The target was macrophage migration inhibitory factor from the frog Xenopus laevis. The site, addressed by an antibody Fv, spanned two short stretches of helix and several loops, where aromatic and aliphatic side chains lay among lysines and a glutamate.

Target sequence: PVFTIRTNVCRDSVPDTLLSDLTKQLAKATGKPAEYIAIHIVPDQIMSFGDSTDPCAVCSLCSIGKIGGPQNKSYTKLLCDILTKQLNIPANRVYINYYDLNAANVGWNGSTFA

Starting Fv: VH: QVQLVQSGAEVKKPGSSVKVSCKASGYNIAPSEISWVRQAPGQGLEWIGGILPVSGRTNYNAKFQGRVTITVDKSTTTAYMELSSLRSEDTAVYFCARQHFYIDDADAIVWGQGTTVTVSS VL: DIQMTQSPSSLSASVGDRVTITCKASQSIFFGLAWYQQKPGKAPKFLIYAASSPNSGVPDRFSGSGSGTDFTLTISSLQPEDFATYFCQQLTGYPRTFGQGTKLEIK

The predicted pose of the binder on its target:
């Protein structure tokens, strides 16, 4: 799985432990080991949400399987809580887009997962 | 047609070691976890430990920490479990199981046939 | 360690009965639960992955539900081949603990 955060929060405000914390929590929630989780944090972005430049984030979670209505609700609660606690971004200023990928459409180690 | 084929039955004396093999066929084992599970006669299933072939990282049940070593040989697609300082209560059927992280439900979890290990004096 | 408490430990039922087996985790495991069927002298057979996703070839009478800490396996109309021992296993944390098992016997 790949989780990406795009935010207007500045780089200096991103805790050093956020990458490892996100990895651990997503491993538990998706059931996939940390070795297969990639985290990408993109701070310092020009962004607005609801015509405001207050702290906000636009995120994506891409995974082969483990995406669905009940699971996404669980992920959203988990990830919004982390973003609020560690980046001071209110949950109502976060969008998370979920992508269920086909194994044939994900490349790794010189091949696909198909 | 993923198959896990385990080595044959073993009879061992207390204090010795046993090494059980588990050969995978039909799939790349790298995006998976290989676990070892045992079942004593008339008892439930007990997770011993597992290995992630991609990194070689192992996790062991604390009950077996210090007595168990799990390895994988990627070139032969074979996992091994070695249990040392055997006692009579280690008598059980030992299973390997593979969880694949990227195959949709149909072969997501596959079990080996089991290896009977008997520890007796 | 995450303890998995399975109930009942044994159950007598007749062909055609609806049977429910529960599994409770000592802490949230999200959807990381698998169900297995085991017949004497055989390796466990994978039935349900991710709490509710059936393996291919598993009859429609088998269903799984639940998330978090409380999980259920339901067999809607028992068949003679369903008499076996059933186990749950959590796959969220280490060690990958099993429930104690439920032996389902013909009445």
């Amino acid at each position: 799985p790949v989780f990406t955060i795009r935010t207007n929060v500045c780089r200096d405000s991103v805790p050093d432990t956020l990458l490892s914390d996100l990895t651990k929590q997503l491993a538990k929630a998706t059931g996939k080991p940390a070795e297969y989780i990639a985290i990408h944090i993109v701070p310092d972005q020009i962004m607005s949400f609801g015509d405001s430049t207050d702290p906000c984030a636009v995120c994506s979670l891409c995974s082969i399987g483990k995406i669905g209505g009940p699971q996404n609700k669980s992920y959203t609660k988990l990830l919004c809580d982390i973003l609020t606690k560690q980046l001071n971004i209110p949950a109502n200023r976060v969008y998370i887009n979920y992508y269920d990928l086909n194994a044939a459409n994900v490349g790794w180690n010189g091949s696909t997962f198909a | 047609q993923v198959q896990l084929v385990q080595s044959g039955a073993e009879v061992k004396k207390p204090g010795s070691s046993v090494k059980v093999s588990c050969k995978a066929s039909g799939y790349n084992i790298a995006p998976s976890e290989i676990s070892w599970v045992r079942q004593a006669p008339g008892q439930g299933l007990e997770w011993i430990g597992g290995i992630l072939p991609v990194s070689g990282r192992t996790n062991y049940n604390a009950k077996f920490q210090g007595r168990v070593t799990i390895t994988v040989d990627k070139s032969t697609t074979t996992a091994y479990m070695e249990l040392s300082s055997l006692r009579s209560e280690d008598t059980a059927v030992y299973f390997c199981a593979r969880q694949h992280f990227y195959i949709d439900d149909a072969d997501a979890i596959v079990w080996g046939q089991g290896t009977t290990v008997t520890v007796s004096s | 360690d995450i303890q998995m408490t399975q109930s009942p430990s044994s159950l007598s039922a007749s062909v055609g009965d609806r049977v429910t087996i529960t599994c409770k985790a000592s802490q949230s495991i999200f959807f990381g639960l698998a169900w297995y069927q085991q017949k004497p002298g055989k390796a466990p057979k994978f039935l349900i992955y991710a709490a509710s996703s059936p393996n291919s070839g598993v009859p429609d009478r088998f269903s799984g539900s639940g998330s978090g800490t409380d999980f259920t396996l339901t067999i809607s109309s028992l068949q003679p081949e369903d008499f076996a021992t059933y186990f749950c296993q959590q796959l969220t944390g280490y060690p990958r603990t099993f429930g104690q098992g439920t032996k389902l016997e013909i009445k």

The structures and effects described here are a model's predictions, plausible but untested by experiment. Numbering is sequential along each chain and follows no antibody scheme. Binder residues are marked heavy or light, and unmarked residues belong to the target.

In the starting design, the heavy chain loops gathered around the target segment from K32 to Y36 and reached the hydrophobic residues I64, W108 and F113. The light chain met K28, A29, K66, P70 and Q71. Each candidate was built from and compared with the template, meaning the best design so far.

The first candidate, heavy R57N, was predicted to bind more weakly than the template. The arginine, in CDR-H2, had formed a salt bridge with target E35, and with asparagine in its place the Fv could not be positioned reliably. Asparagine is shorter and uncharged, so the loss of that charge pair was the likely cause.

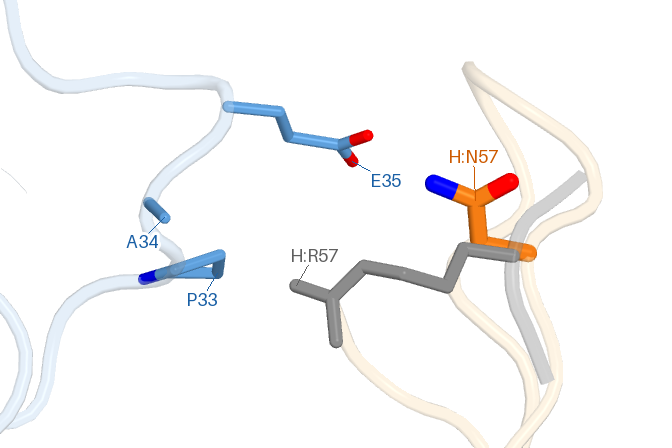
Heavy R57N beside target P33, A34 and E35, with the old side chain in gray, the new one in orange and target residues in blue. These views use one predicted model apiece and draw its polar contacts as dashes; a bond that most other predictions lack is treated as absent in the text.

Heavy P31Y + heavy S55H + heavy Q99V gave an Fv expected to bind more weakly. In the template, the CDR-H1 proline rested against Y36 and F113, the CDR-H2 serine hydrogen-bonded to E35, and the CDR-H3 glutamine only grazed G31. Two larger rings may have crowded the interface, but the new complex was too uncertain to show this.

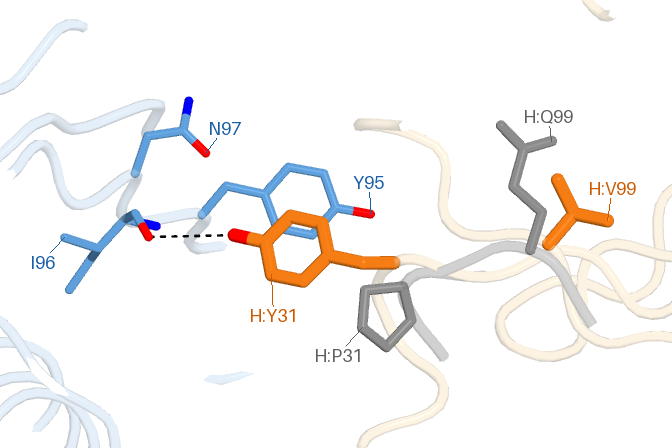
Heavy P31Y and heavy Q99V with target Y95, I96 and N97, the old binder overlaid on the new pose.

With heavy L52Y + heavy Y102W + light Y49E, binding was predicted to weaken. The leucine had lain against P33, the heavy tyrosine against K32, Y36, I64 and F113, and the light framework tyrosine had hydrogen-bonded to K66. Glutamate can in principle pair with a lysine, but no dependable arrangement emerged to show such a pair or the fit of the two enlarged side chains.

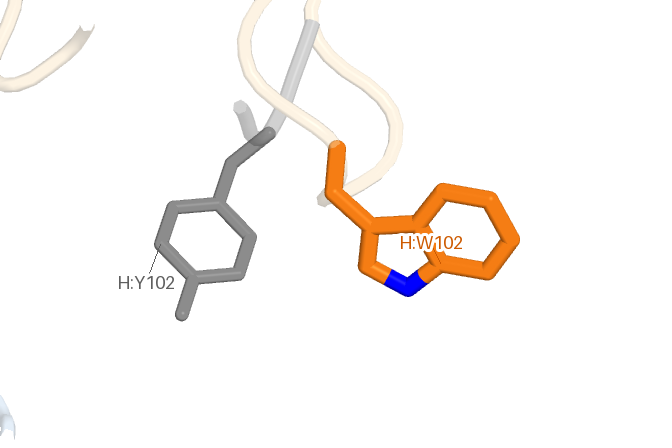
Heavy Y102W, with the old binder overlaid on the new pose and no target residue near enough to draw.

The CDR-H2 pair heavy L52F + heavy R57H was computed to bind more weakly. It altered both the contact with P33 and the salt bridge to E35, and left the binding geometry unresolved. Histidine is mostly neutral and lacks the reach of arginine, so it was probably a poor partner for E35, although the phenylalanine may also have contributed.

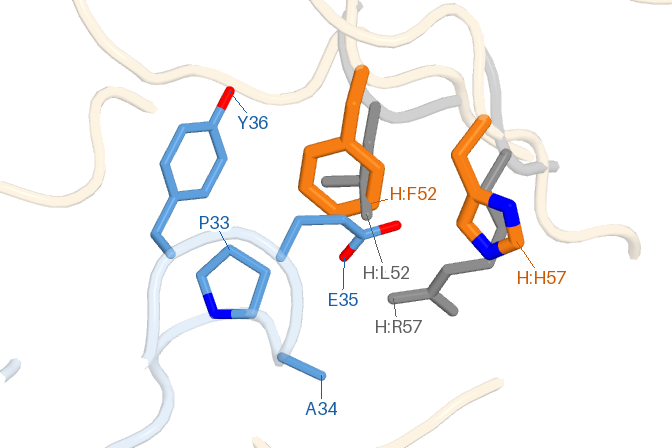
Heavy L52F + heavy R57H beside target P33, A34, E35 and Y36.

A candidate carrying heavy P31M + heavy V54A + heavy H100L was predicted to bind more weakly. The valine had nestled against E35, Y36 and W108, and the proline against Y36 and F113, while the histidine had no lasting target contact. Alanine offers less surface to cover those aromatic rings, a possible cost that the uncertain structure could not confirm.

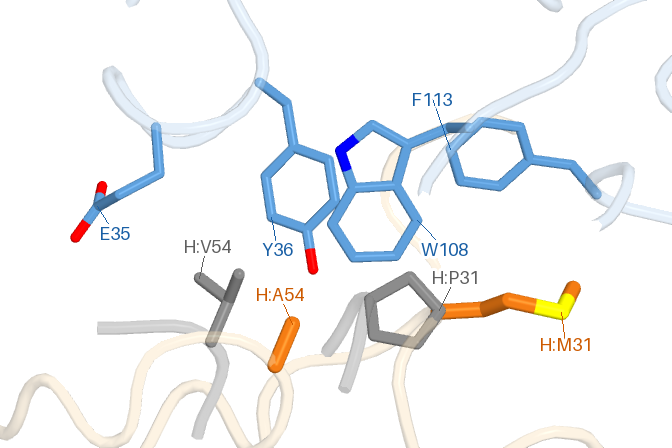
Heavy V54A and heavy P31M near target E35, Y36, W108 and F113.

For heavy P31K + heavy F101M + light F30E, the prediction was weaker binding. Heavy F101 had lain across K32, P33 and Y36, and light F30 against K28 and A29. The changes removed both rings and brought a charge to the proline's position beside Y36 and F113. The Fv found no reliable placement, perhaps because so much nonpolar contact was disturbed at once.

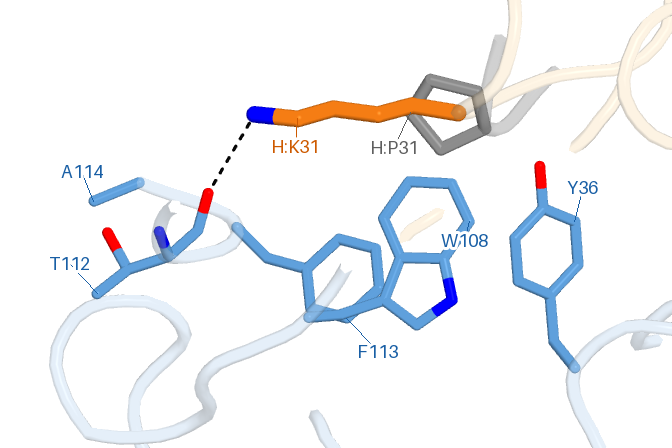
Heavy P31K with target Y36, W108, T112, F113 and A114.

Light Y49W + light T92D was expected to bind more weakly than the template. Tryptophan lacks the hydroxyl with which the tyrosine could bond to K66, and aspartate replaced a CDR-L3 threonine that leaned on K28. The new contacts could not be established, but offering an acid near that lysine was evidently not enough to carry the pair.

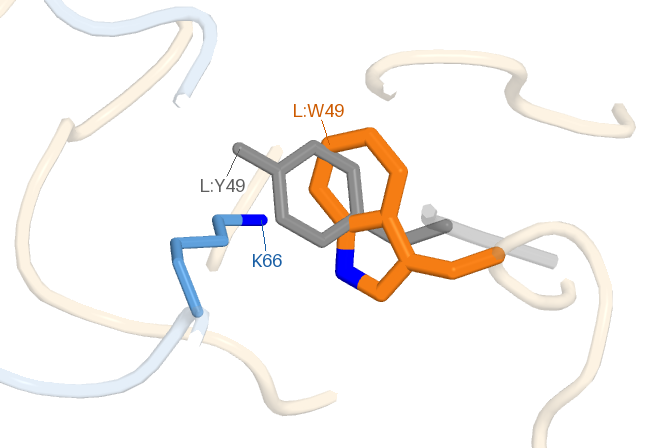
Light Y49W beside target K66.

Combining heavy P31W + light T92D weakened predicted binding. The template's contacts at these positions were with Y36 and F113 and with K28, respectively, and their replacements were unclear. The aspartate had now appeared in two weaker candidates, but never alone, and the bulk of tryptophan was an equally reasonable explanation here.

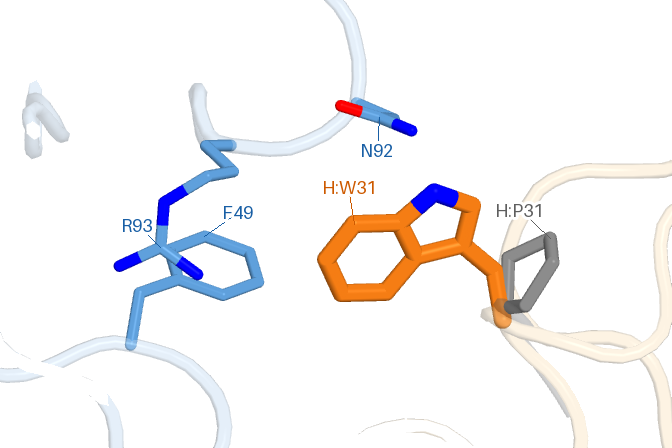
Heavy P31W with target F49, N92 and R93, the old binder superimposed on the new pose.

In CDR-H3, heavy F101D + heavy Y102M produced a candidate predicted to bind more weakly. The two adjacent rings had together covered K32, P33, Y36, I64 and F113. Aspartate is costly to bury and methionine lacks a broad, flat face, which may explain why no well-defined complex was obtained.

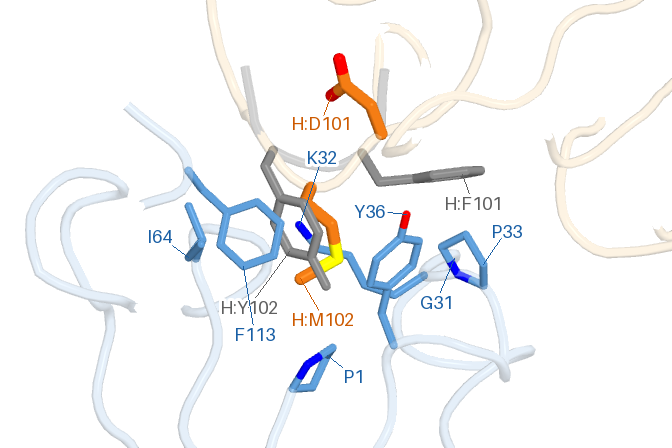
Heavy F101D + heavy Y102M among target residues including K32, P33, Y36, I64 and F113.

Heavy L52K + heavy R57P was modelled as binding more weakly. A charged side chain replaced the leucine that had touched P33, while proline removed the partner of E35 and may have strained the CDR-H2 backbone. Either could have been harmful, and the predicted placement was too doubtful to distinguish them.

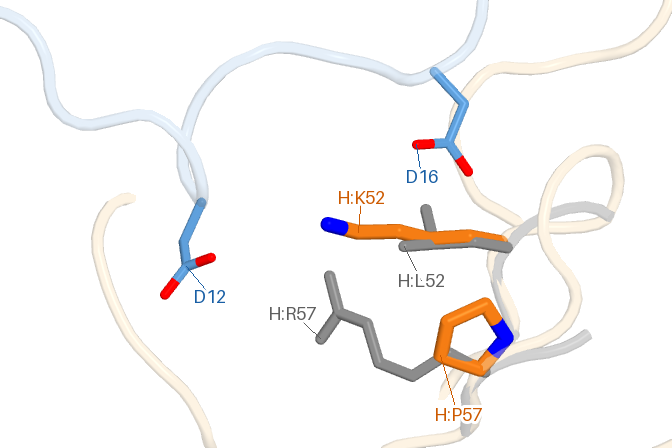
Heavy L52K + heavy R57P with target D12 and D16, the old binder overlaid on the new pose.

With heavy R57K + heavy F101E + light F30V, the Fv was predicted to bind more weakly. Lysine preserved a positive charge, though whether it still reached E35 could not be judged from the uncertain complex. Glutamate put an acid where a ring had met P33 and Y36, and valine offered less surface to K28 and A29, so lost packing was a plausible cause.

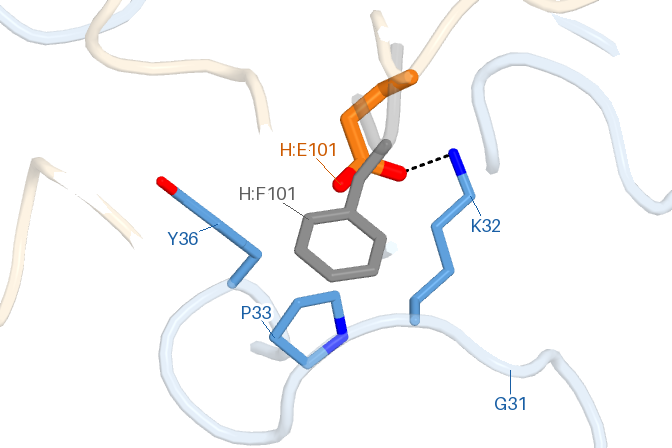
Heavy F101E beside target G31, K32, P33 and Y36.

Heavy V54I + heavy R57D + light F31V led to weaker computed binding. The isoleucine was a modest enlargement near Y36 and W108, and the light valine replaced a ring that had rested on P70 and Q71. Aspartate reversed the charge facing E35, making repulsion a natural suspect, although no trustworthy structure supported it. The starting design remained the template.

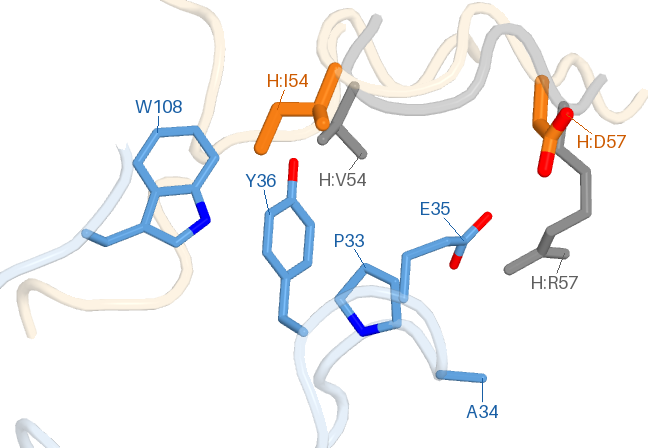
Heavy V54I and heavy R57D near target P33, A34, E35, Y36 and W108.

A candidate carrying heavy P31L + heavy Y102F + light G32N was predicted to bind far more tightly. The leucine lay against W108 and F113, whereas the proline had touched Y36 and F113. The phenylalanine gave up the tyrosine's contact with K32 but kept Y36, I64 and F113, a largely nonpolar group suited to a ring without a hydroxyl.

In CDR-L1, where glycine had made no persistent contact, the asparagine hydrogen-bonded to K66 and to the backbone of K28 and A29. Light T92 also gained a bond to the K28 backbone. Better hydrophobic fit and added polar contacts may both have helped, but their shares could not be separated. All three changes entered the template.

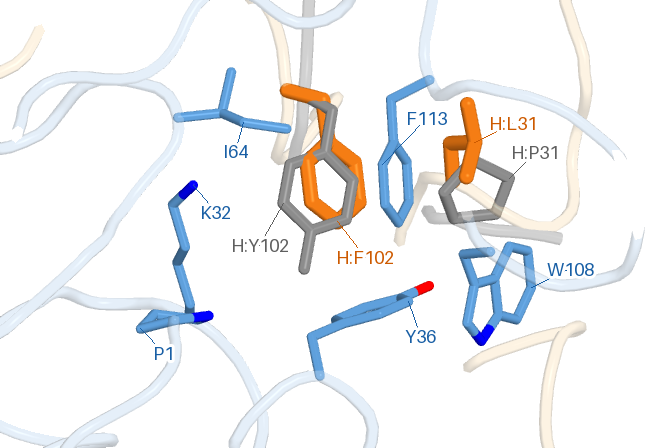
Heavy Y102F and heavy P31L with target P1, K32, Y36, I64, W108 and F113.

Light P54S was expected to bind slightly more tightly than this new template. Neither proline nor serine at this CDR-L2 position engaged the target consistently. Elsewhere, the hydrogen bonds from light N32 to K66 and from light T92 to the K28 backbone disappeared, as did the packing of light Y49 against K66. The contacts therefore did not explain the small gain. The serine was carried forward.

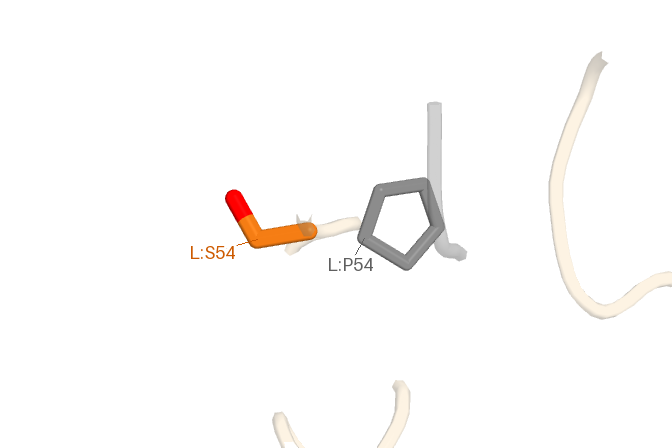
Light P54S, with no target residue close enough to be shown.

For heavy A30L + heavy D104E, the prediction was slightly tighter binding. The CDR-H1 leucine kept both interactions that alanine made in the template, a backbone hydrogen bond to Y36 and contact with W108. In CDR-H3, the aspartate had only brushed G65 and K66, whereas glutamate settled against G65, hydrogen-bonded to the K66 backbone and formed a salt bridge with that lysine. Its extra methylene probably supplied the necessary reach, although the gain belonged to the pair. Both changes joined the template.

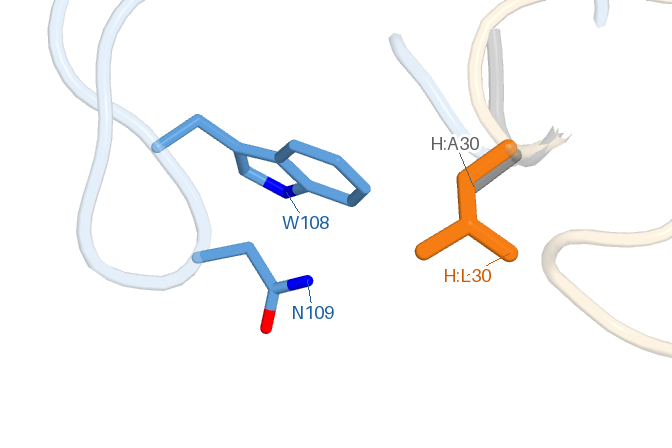
Heavy A30L beside target W108 and N109.

Heavy L52D + heavy F101L was predicted to bind far more weakly. The new leucine retained the phenylalanine's backbone hydrogen bond to K32 and its contacts with P33 and Y36. The aspartate, however, abandoned the contact with P33, and although it touched and hydrogen-bonded to Y36, it brought a negative charge close to E35.

The effects spread to CDR-H1, where heavy L30 lost its bond to Y36 and both it and heavy L31 lost contact with W108. Added contacts from heavy R57 to E35, and from heavy E104 and light N32 to K66, did not compensate. Charge repulsion and a loosened CDR-H1 offered a likely explanation, though removal of the aromatic ring may also have mattered. Neither change was kept.

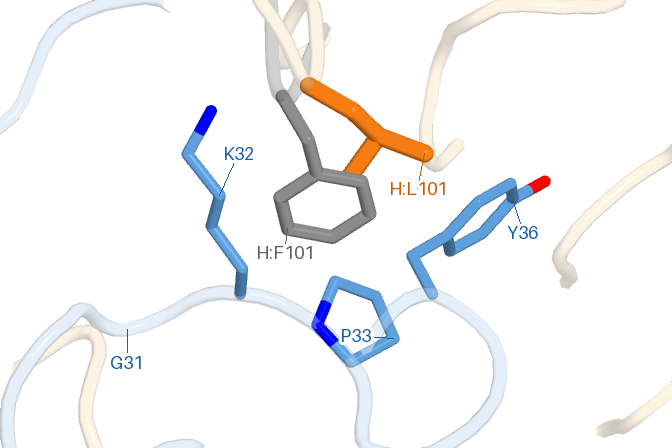
Heavy F101L beside target G31, K32, P33 and Y36.

The single change heavy F102W gave an Fv computed to bind more weakly. Tryptophan met the same residues as phenylalanine, namely Y36, I64 and F113, and heavy F101 even gained contact with K32. These contacts did not account for the decline, though the larger indole may have fitted the space less comfortably. The template kept its phenylalanine.

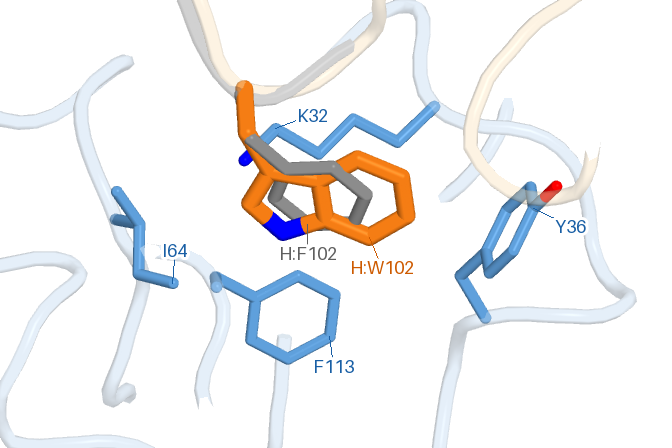
Heavy F102W among target K32, Y36, I64 and F113.

With heavy S32M + light Y49Q, predicted binding was essentially unchanged. The heavy residue only skimmed Y36 before and after the change, and the light residue did the same at K66. Both positions appeared peripheral in this template, which may explain their tolerance of quite different side chains. The changes were not adopted.

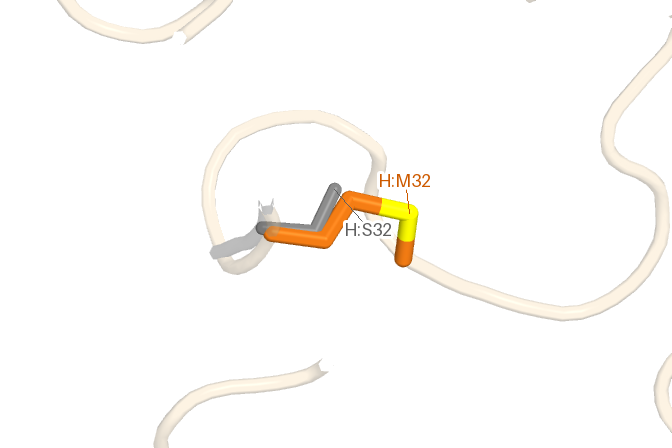
Heavy S32M, with no target residue near enough to draw.

The best design overall thus carried heavy A30L + heavy P31L + heavy Y102F + heavy D104E + light G32N + light P54S. It was predicted to bind far more tightly than the starting Fv, and its interface was modelled with confidence.

Final Fv: VH: QVQLVQSGAEVKKPGSSVKVSCKASGYNILLSEISWVRQAPGQGLEWIGGILPVSGRTNYNAKFQGRVTITVDKSTTTAYMELSSLRSEDTAVYFCARQHFFIEDADAIVWGQGTTVTVSS VL: DIQMTQSPSSLSASVGDRVTITCKASQSIFFNLAWYQQKPGKAPKFLIYAASSSNSGVPDRFSGSGSGTDFTLTISSLQPEDFATYFCQQLTGYPRTFGQGTKLEIK

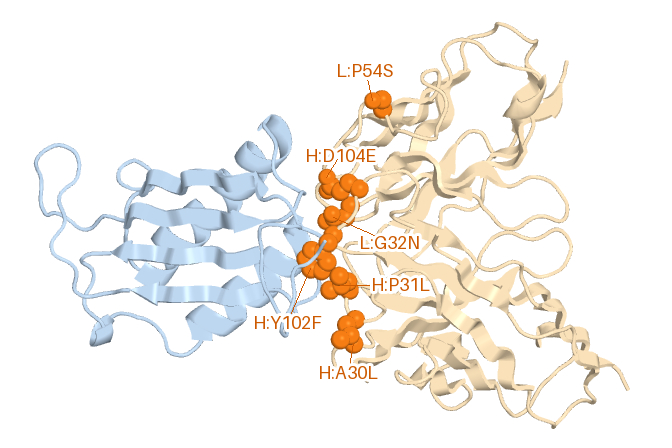
The whole final complex, with the target in pale blue, the binder in pale orange and side chains that differ from the start as orange spheres.

The predictions favored a binder that covered the target's P33, Y36, I64, W108 and F113 with nonpolar side chains. Leucines at heavy 30, 31 and 52, valine at heavy 54 and phenylalanines at heavy 101 and 102 provided this cover. Among these preferences, only that for phenylalanine over tryptophan at heavy 102 was tested alone. Light F30 and light F31 extended the packing onto the two helices, with light T92 beside K28.

Around this center, the favored polar residues matched the target in charge and reach. Heavy R57 and heavy S55 held E35, heavy E104 paired with K66, and light N32 bonded to the backbone of K28 and A29. The predictions argued directly against exchanging heavy R57 for a short neutral residue or enlarging heavy 102 to tryptophan. Less directly, through combined changes, they argued against placing an acid near E35 at heavy 52 or 57, and against removing the aromatic rings of CDR-H3 and CDR-L1.